Our target is a thioredoxin family protein from Sphingobacterium: MKPFRKYLWNILALVFFSCQGEASYDAPQKVSIEPALSDYEFIDIAGARHLLNDVKAENKLLIFYDPEGLQSQQQIAEMKKSTQLADLIKEERLRVVAICPVGDLNDWNTYKNTIPAQWINGFDIKGEASKKEFFAIKSYPTLLLINENNELLKRDADFQSLLLALDK

Our starting binder is this nanobody: QVQLVESGGGLVQPGGSLRLSCAASGFIVEDNLMYWVRQAPGKGPEWLSHMSQNSGRKKYTDSVKGRFTISRDNAKNTLYLQMNSLKPDDTAVYYCVALLNIDQPVVYWGQGTQVTVSS

Modelled complex:
Amino acid sequence: MKPFRKYLWNILALVFFSCQGEASYDAPQKVSIEPALSDYEFIDIAGARHLLNDVKAENKLLIFYDPEGLQSQQQIAEMKKSTQLADLIKEERLRVVAICPVGDLNDWNTYKNTIPAQWINGFDIKGEASKKEFFAIKSYPTLLLINENNELLKRDADFQSLLLALDK
Amino acid sequence: QVQLVESGGGLVQPGGSLRLSCAASGFIVEDNLMYWVRQAPGKGPEWLSHMSQNSGRKKYTDSVKGRFTISRDNAKNTLYLQMNSLKPDDTAVYYCVALLNIDQPVVYWGQGTQVTVSS
């Protein structure tokens, strides 16, 4: 069985991740851990299936975007200019996961080159993203900062505010 | 040189109609994403409409759906917004916006045209 497990330590689980020695001796008085999105699936440009939980990183910046959306493209362009973001990616402290949950595959594929090769570019093939309360998608783009266990760190429309949360 | 020139704004009574035009030069309207955006007094810009590039599907924000119609005339290189059943809340400066160069997007805005809906 596998069991390794759901109880990996988490830098931002302030009440959860204090146990150092033995993994089974975790933090019993911790606030409940928010649900991981281990079953959320997307496909990449080559059509390969991925689970969000299989994207390994200290932190993940999710952007749900409309490839034809003016505001989405403006946000992507701003993020592409950010030297702070580029440095975090180069240092392997952050991965960007850009997911298109709208339109069809042809529209998404037409704009594939607007997403840098260093980011993950995915399509919400099963249509699940807008149904997940955790994502709370109300408009595009929607940005979330999550930790390695897919627990929410911060939600904000302001990309710079999300990066500042990593400094704390 | 990329230019976008809006026209067709003005003063209209509630329930009236206006047709906005956006004459484009320096690029082909048919080949690029074109948007209508408005900015009401004291508010941020609001996307209203665009056409999907591959399918030509027309997309609208909920507040204008059924009242506004986006279209283009490729021979004139011109984008249009037909606005019907206008309401006081539609009062804004209306902008034509183009997104060029998909790989390295550059966004161009027109100067805007004022639409005022008042009794």

The site takes in a target loop, Pro67 to Gly69, and helical residues including Leu70, Gln73, Tyr111 and Asn113. Facing it are the nanobody's binding loops, CDR1, CDR2 and CDR3. We number straight along each chain, with no antibody scheme. All structures here are modeled, and the effects on binding are estimates that no experiment has tested. Each mutant is built on the best design so far, which we call the reference.

We begin in CDR1 with Tyr35→Phe. The tyrosine hydrogen-bonds to the backbone of target Glu68 and rests against Gly69 and Leu70. Set against the reference, the mutant is predicted to underperform. It has no reliable placement on the target, but the missing hydroxyl, and with it the backbone bond, is a likely cause.

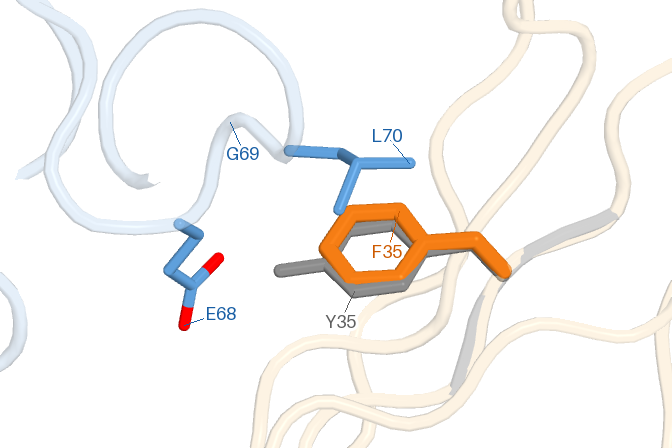
Tyr35→Phe on the earlier pose, with the old side chain gray, the new one orange, and target Glu68, Gly69 and Leu70 blue. Here and below, any dashes link polar atoms that lie close in one sampled model; a bond that most other predictions lack is treated as absent in the text.

Now take Leu33→Tyr in CDR1 with Leu99→Ser in CDR3. Leu33 lies against target Glu68 and Tyr111, and Leu99 against target Gln73. In the modeled complex, this mutant binds far less favorably than the reference. Its pose is uncertain, and we cannot divide the blame between the swaps.

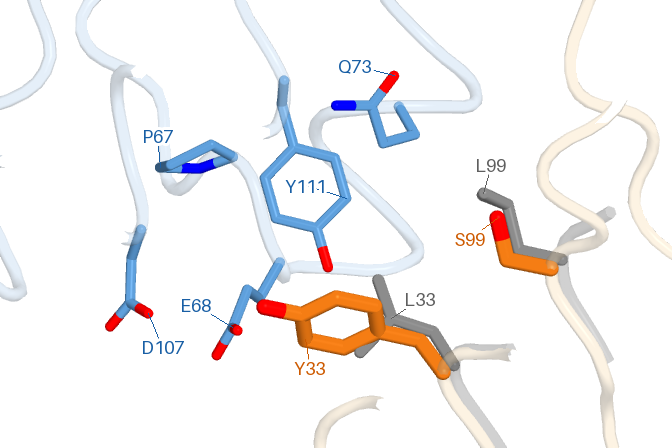
Leu33→Tyr and Leu99→Ser on the earlier pose, with target Pro67, Glu68, Gln73, Asp107 and Tyr111.

In CDR2, His50→Arg replaces a histidine that touches and hydrogen-bonds to target Glu68. Predicted engagement with the target is reduced. No dependable pose emerges. A positive charge might seem to suit a glutamate, but arginine may be too long for this spot.

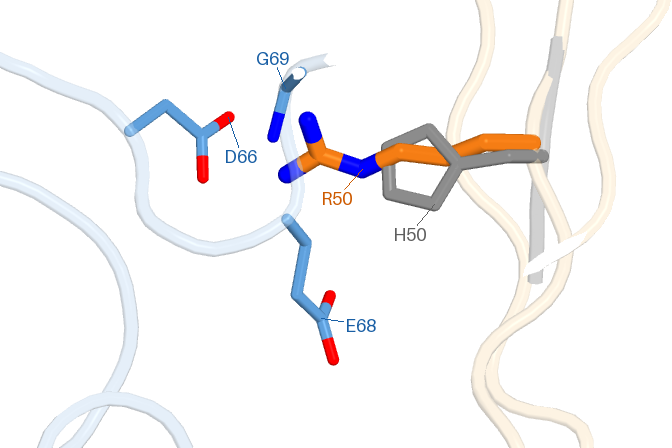
His50→Arg on the earlier pose, with target Asp66, Glu68 and Gly69.

Asp103→Asn removes the charge from a CDR3 residue that leans on and hydrogen-bonds to target Asn113. It is predicted to roughly match the reference. The binder shifts, and the asparagine still touches Asn113 while its backbone bonds to target Lys80. That may be an even trade, and we keep the starting design.

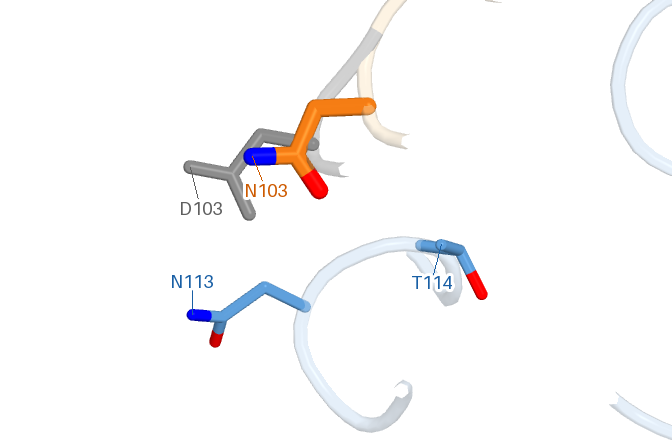
Asp103→Asn, with target Asn113 and Thr114.

Val107→Ile adds a carbon to a CDR3 side chain sitting against target Leu70. In the model, this mutant binds far more favorably, and it becomes the reference. Isoleucine reaches target Gln73 and Gln74 as well as Leu70, probably filling the space more snugly. The pose also moves: binder Arg57 gains a salt bridge to target Glu68 as binder Lys59 loses its own, and binder Gln53 gives up its hydrogen bonds to target Glu68 and Tyr111.

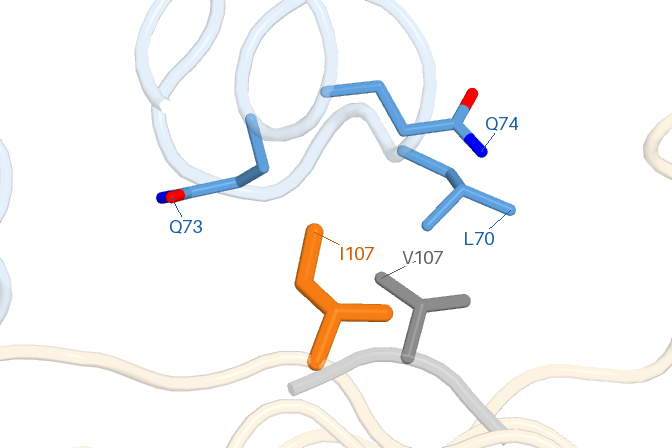
Val107→Ile, with target Leu70, Gln73 and Gln74.

With Ile107 in place, Leu99→Tyr changes the CDR3 leucine that meets target Gln73. Computed engagement falls sharply. Yet the tyrosine keeps that contact, reaches target Tyr111 and hydrogen-bonds to Thr114. The contacts do not explain the loss, so we should be wary of judging a design by added interactions.

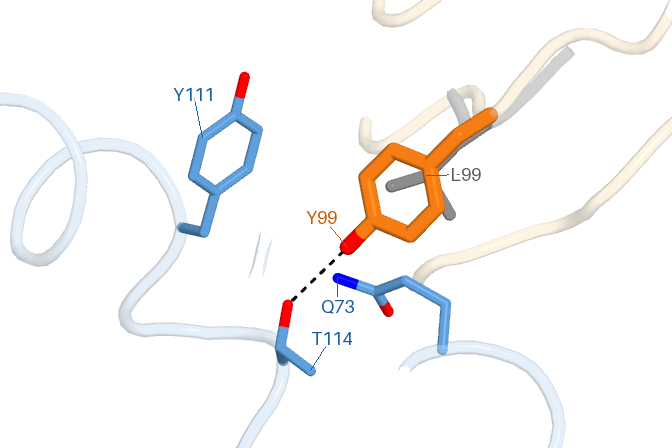
Leu99→Tyr, with target Gln73, Tyr111 and Thr114.

Next, Leu33→Trp comes with Asn101→Val. Leu33 still touches target Glu68 and Tyr111, while Asn101, in CDR3, contacts Tyr111 and hydrogen-bonds to the backbone of target Thr110. The pair is predicted to fall far short of the reference. No trustworthy pose is found. Crowding by tryptophan or loss of the asparagine's bond could each be responsible.

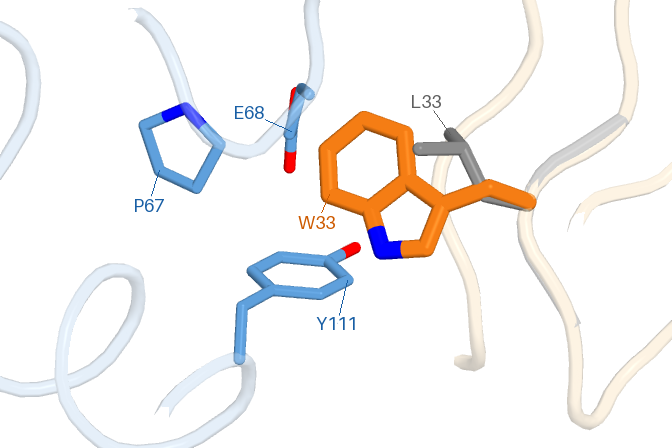
Leu33→Trp on the earlier pose, with target Pro67, Glu68 and Tyr111.

Tyr35→Asp returns us to the tyrosine that bonds to the target's Glu68 backbone and lies on Leu70. The modeled mutant binds far less favorably than the reference. Its placement is unresolved, but aspartate gives up the ring and the hydroxyl's reach, and probably brings a negative charge close to Glu68.

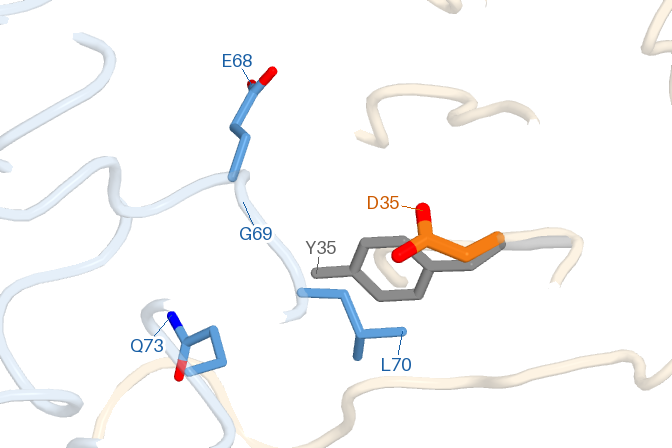
Tyr35→Asp on the earlier pose, with target Glu68, Gly69, Leu70 and Gln73.

Ser52→Lys lengthens a CDR2 residue that hydrogen-bonds to target Glu68. Predicted engagement improves, and we carry this swap forward. The lysine forms salt bridges with target Glu68 and Asp107, so a flexible positive side chain seems to suit this acidic patch. Meanwhile, binder Gln53 regains its hydrogen bond to target Tyr111, and binder His50 loses its bond to Glu68.

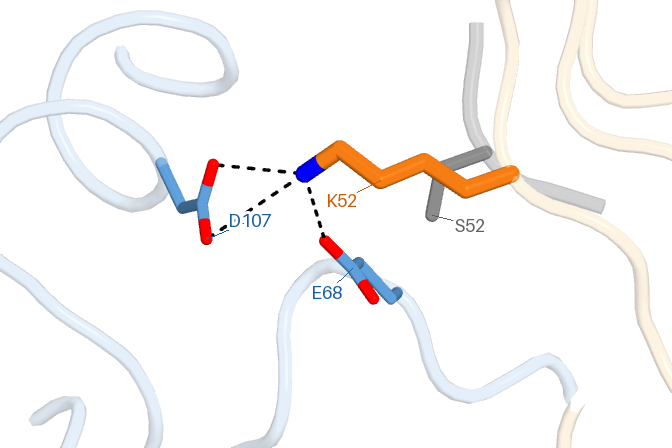
Ser52→Lys, with target Glu68 and Asp107.

Ile107→Phe puts a ring where isoleucine meets target Leu70, Gln73 and Gln74. The mutant is predicted to underperform the reference by a wide margin. Phenylalanine touches the same residues, but despite gains elsewhere, binder Val97 comes off target Leu70 and binder Pro105 off target Asn113. Perhaps valine underfills this space, while the ring is bulky enough to displace its neighbors.

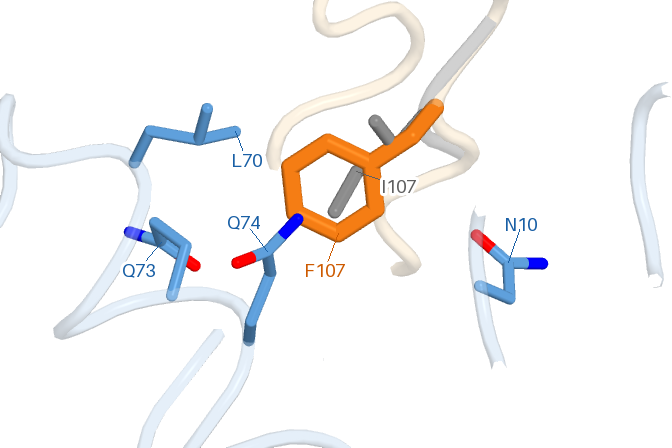
Ile107→Phe, with the old binder laid onto the new pose beside target Asn10, Leu70, Gln73 and Gln74.

Ile28→Thr changes a CDR1 residue with no lasting target contact. In the model, it binds about as favorably as the reference, which stays. Threonine finds no steady partner either, presumably because this position lies outside the interface.

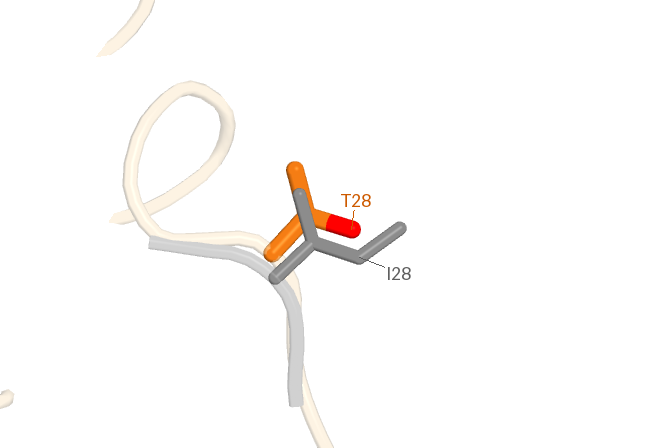
Ile28→Thr, with no target residue near enough to draw.

Gln104→Asp puts a charge on a CDR3 position that also lacks a steady partner. Expected engagement is comparable to the reference, so the glutamine stays. The aspartate does form a salt bridge with target Lys80, but the cost of drawing charges out of water may cancel the benefit.

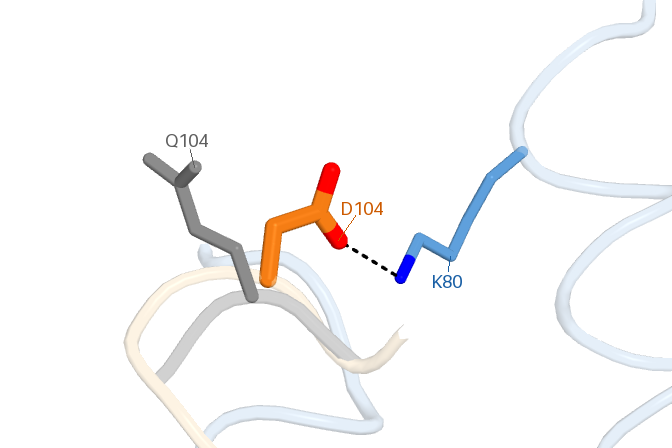
Gln104→Asp, with the old binder laid onto the new pose beside target Lys80.

Now Asn101→Leu is combined with Gln104→Asp. In the current reference, neither old residue holds a steady target contact. The pair is predicted to outperform the reference, and both swaps are kept. Leu101 settles against target Tyr111, and binder Asp104 bridges to target Lys80. In CDR2, His50 recovers its bond to target Glu68, Lys52 hydrogen-bonds to Tyr111, and Gln53 rests against that ring. Since the aspartate alone changed little, leucine's nonpolar contact probably makes the difference, though it may need the aspartate's help.

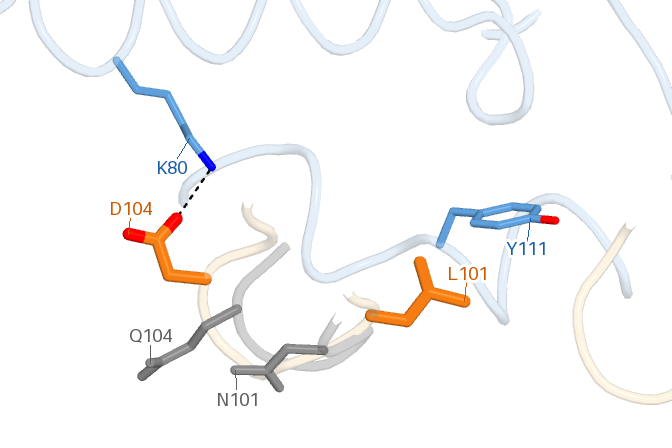
Asn101→Leu and Gln104→Asp, with target Lys80 and Tyr111.

Asp103→Tyr enlarges a CDR3 residue that by now only grazes target Asn113. The modeled mutant binds about as favorably as the reference and is not kept. Tyrosine also just brushes Asn113, which suggests that the position contributes little. Binder Arg57 loses its bridge to target Asp107 without evident cost.

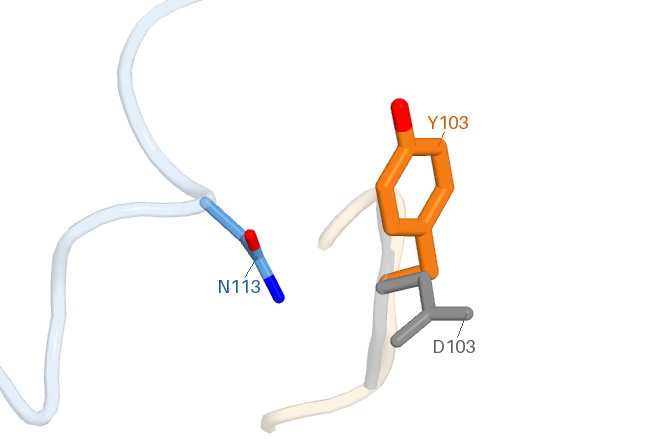
Asp103→Tyr, with the old binder laid onto the new pose beside target Asn113.

Consider Arg57→Lys with Pro105→Asp. The CDR2 arginine forms salt bridges with target Glu68 and Asp107, and the CDR3 proline lies against target Asn113 and Thr114. Predicted engagement is greatly reduced. Lys57 holds no steady contact, and Asp105 scarcely reaches target Lys80. The recently gained contacts of binder His50, Lys52 and Gln53 disappear too. Lysine's shorter reach or a loop loosened without proline could explain this, and we cannot separate them.

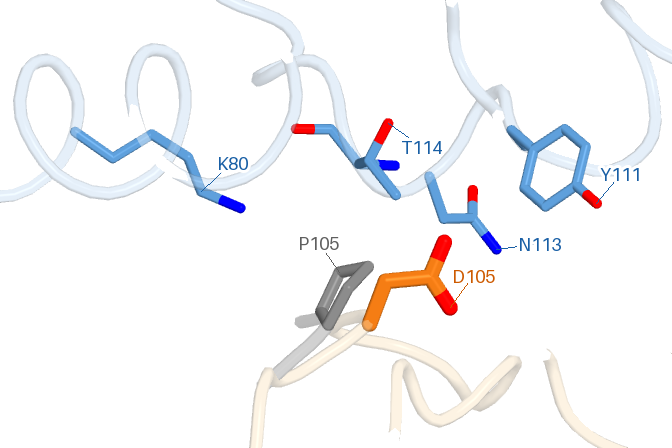
Pro105→Asp, with target Lys80, Tyr111, Asn113 and Thr114.

Ile102→Leu moves a branch on a CDR3 side chain that only skims target Asn113. It is predicted to come out about level with the reference, which stands. Leucine makes the same glancing contact, so the branching probably matters little here.

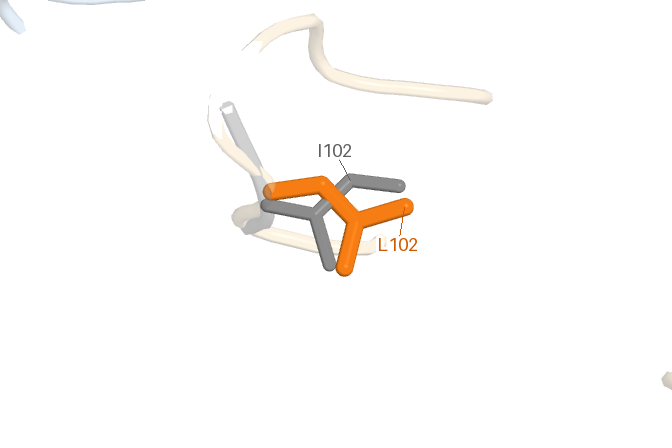
Ile102→Leu, with no target residue near enough to draw.

Our best design therefore carries Ser52→Lys, Asn101→Leu, Gln104→Asp and Val107→Ile. Its interface is modeled with confidence, and it is predicted to bind far better than the start.

Here is its sequence: QVQLVESGGGLVQPGGSLRLSCAASGFIVEDNLMYWVRQAPGKGPEWLSHMKQNSGRKKYTDSVKGRFTISRDNAKNTLYLQMNSLKPDDTAVYYCVALLLIDDPVIYWGQGTQVTVSS

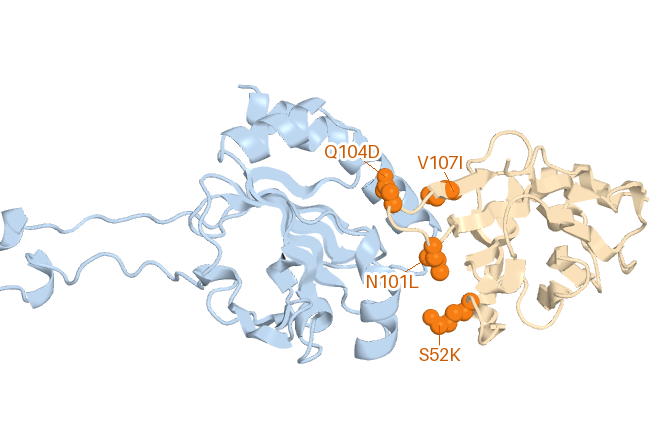
The whole final complex, with the target pale blue, the binder pale orange and the changed side chains as orange spheres.

So what does this target want? Around its acidic Glu68 and Asp107, the predictions favor hydrogen-bond donors and well-placed positive charges: the binder's Tyr35, His50, Lys52 and Arg57. Over target Leu70, Gln73 and Gln74, they favor medium-sized aliphatic side chains, especially binder Ile107, alongside Val97 and Leu99. Target Tyr111 is met by binder Leu33 and Leu101, with a hydrogen bond from Gln53. Binder Pro105 covers target Asn113 and Thr114, and binder Asp104 pairs with target Lys80, though that adds little alone.

Binder positions 28, 102 and 103 tolerate the swaps we have seen without benefiting. The predictions argue against replacing Tyr35, against arginine at 50, and against aromatic rings at 99 or 107. They also caution against large rings at 33 and against changing Arg57 or Pro105, although that evidence comes only from paired swaps.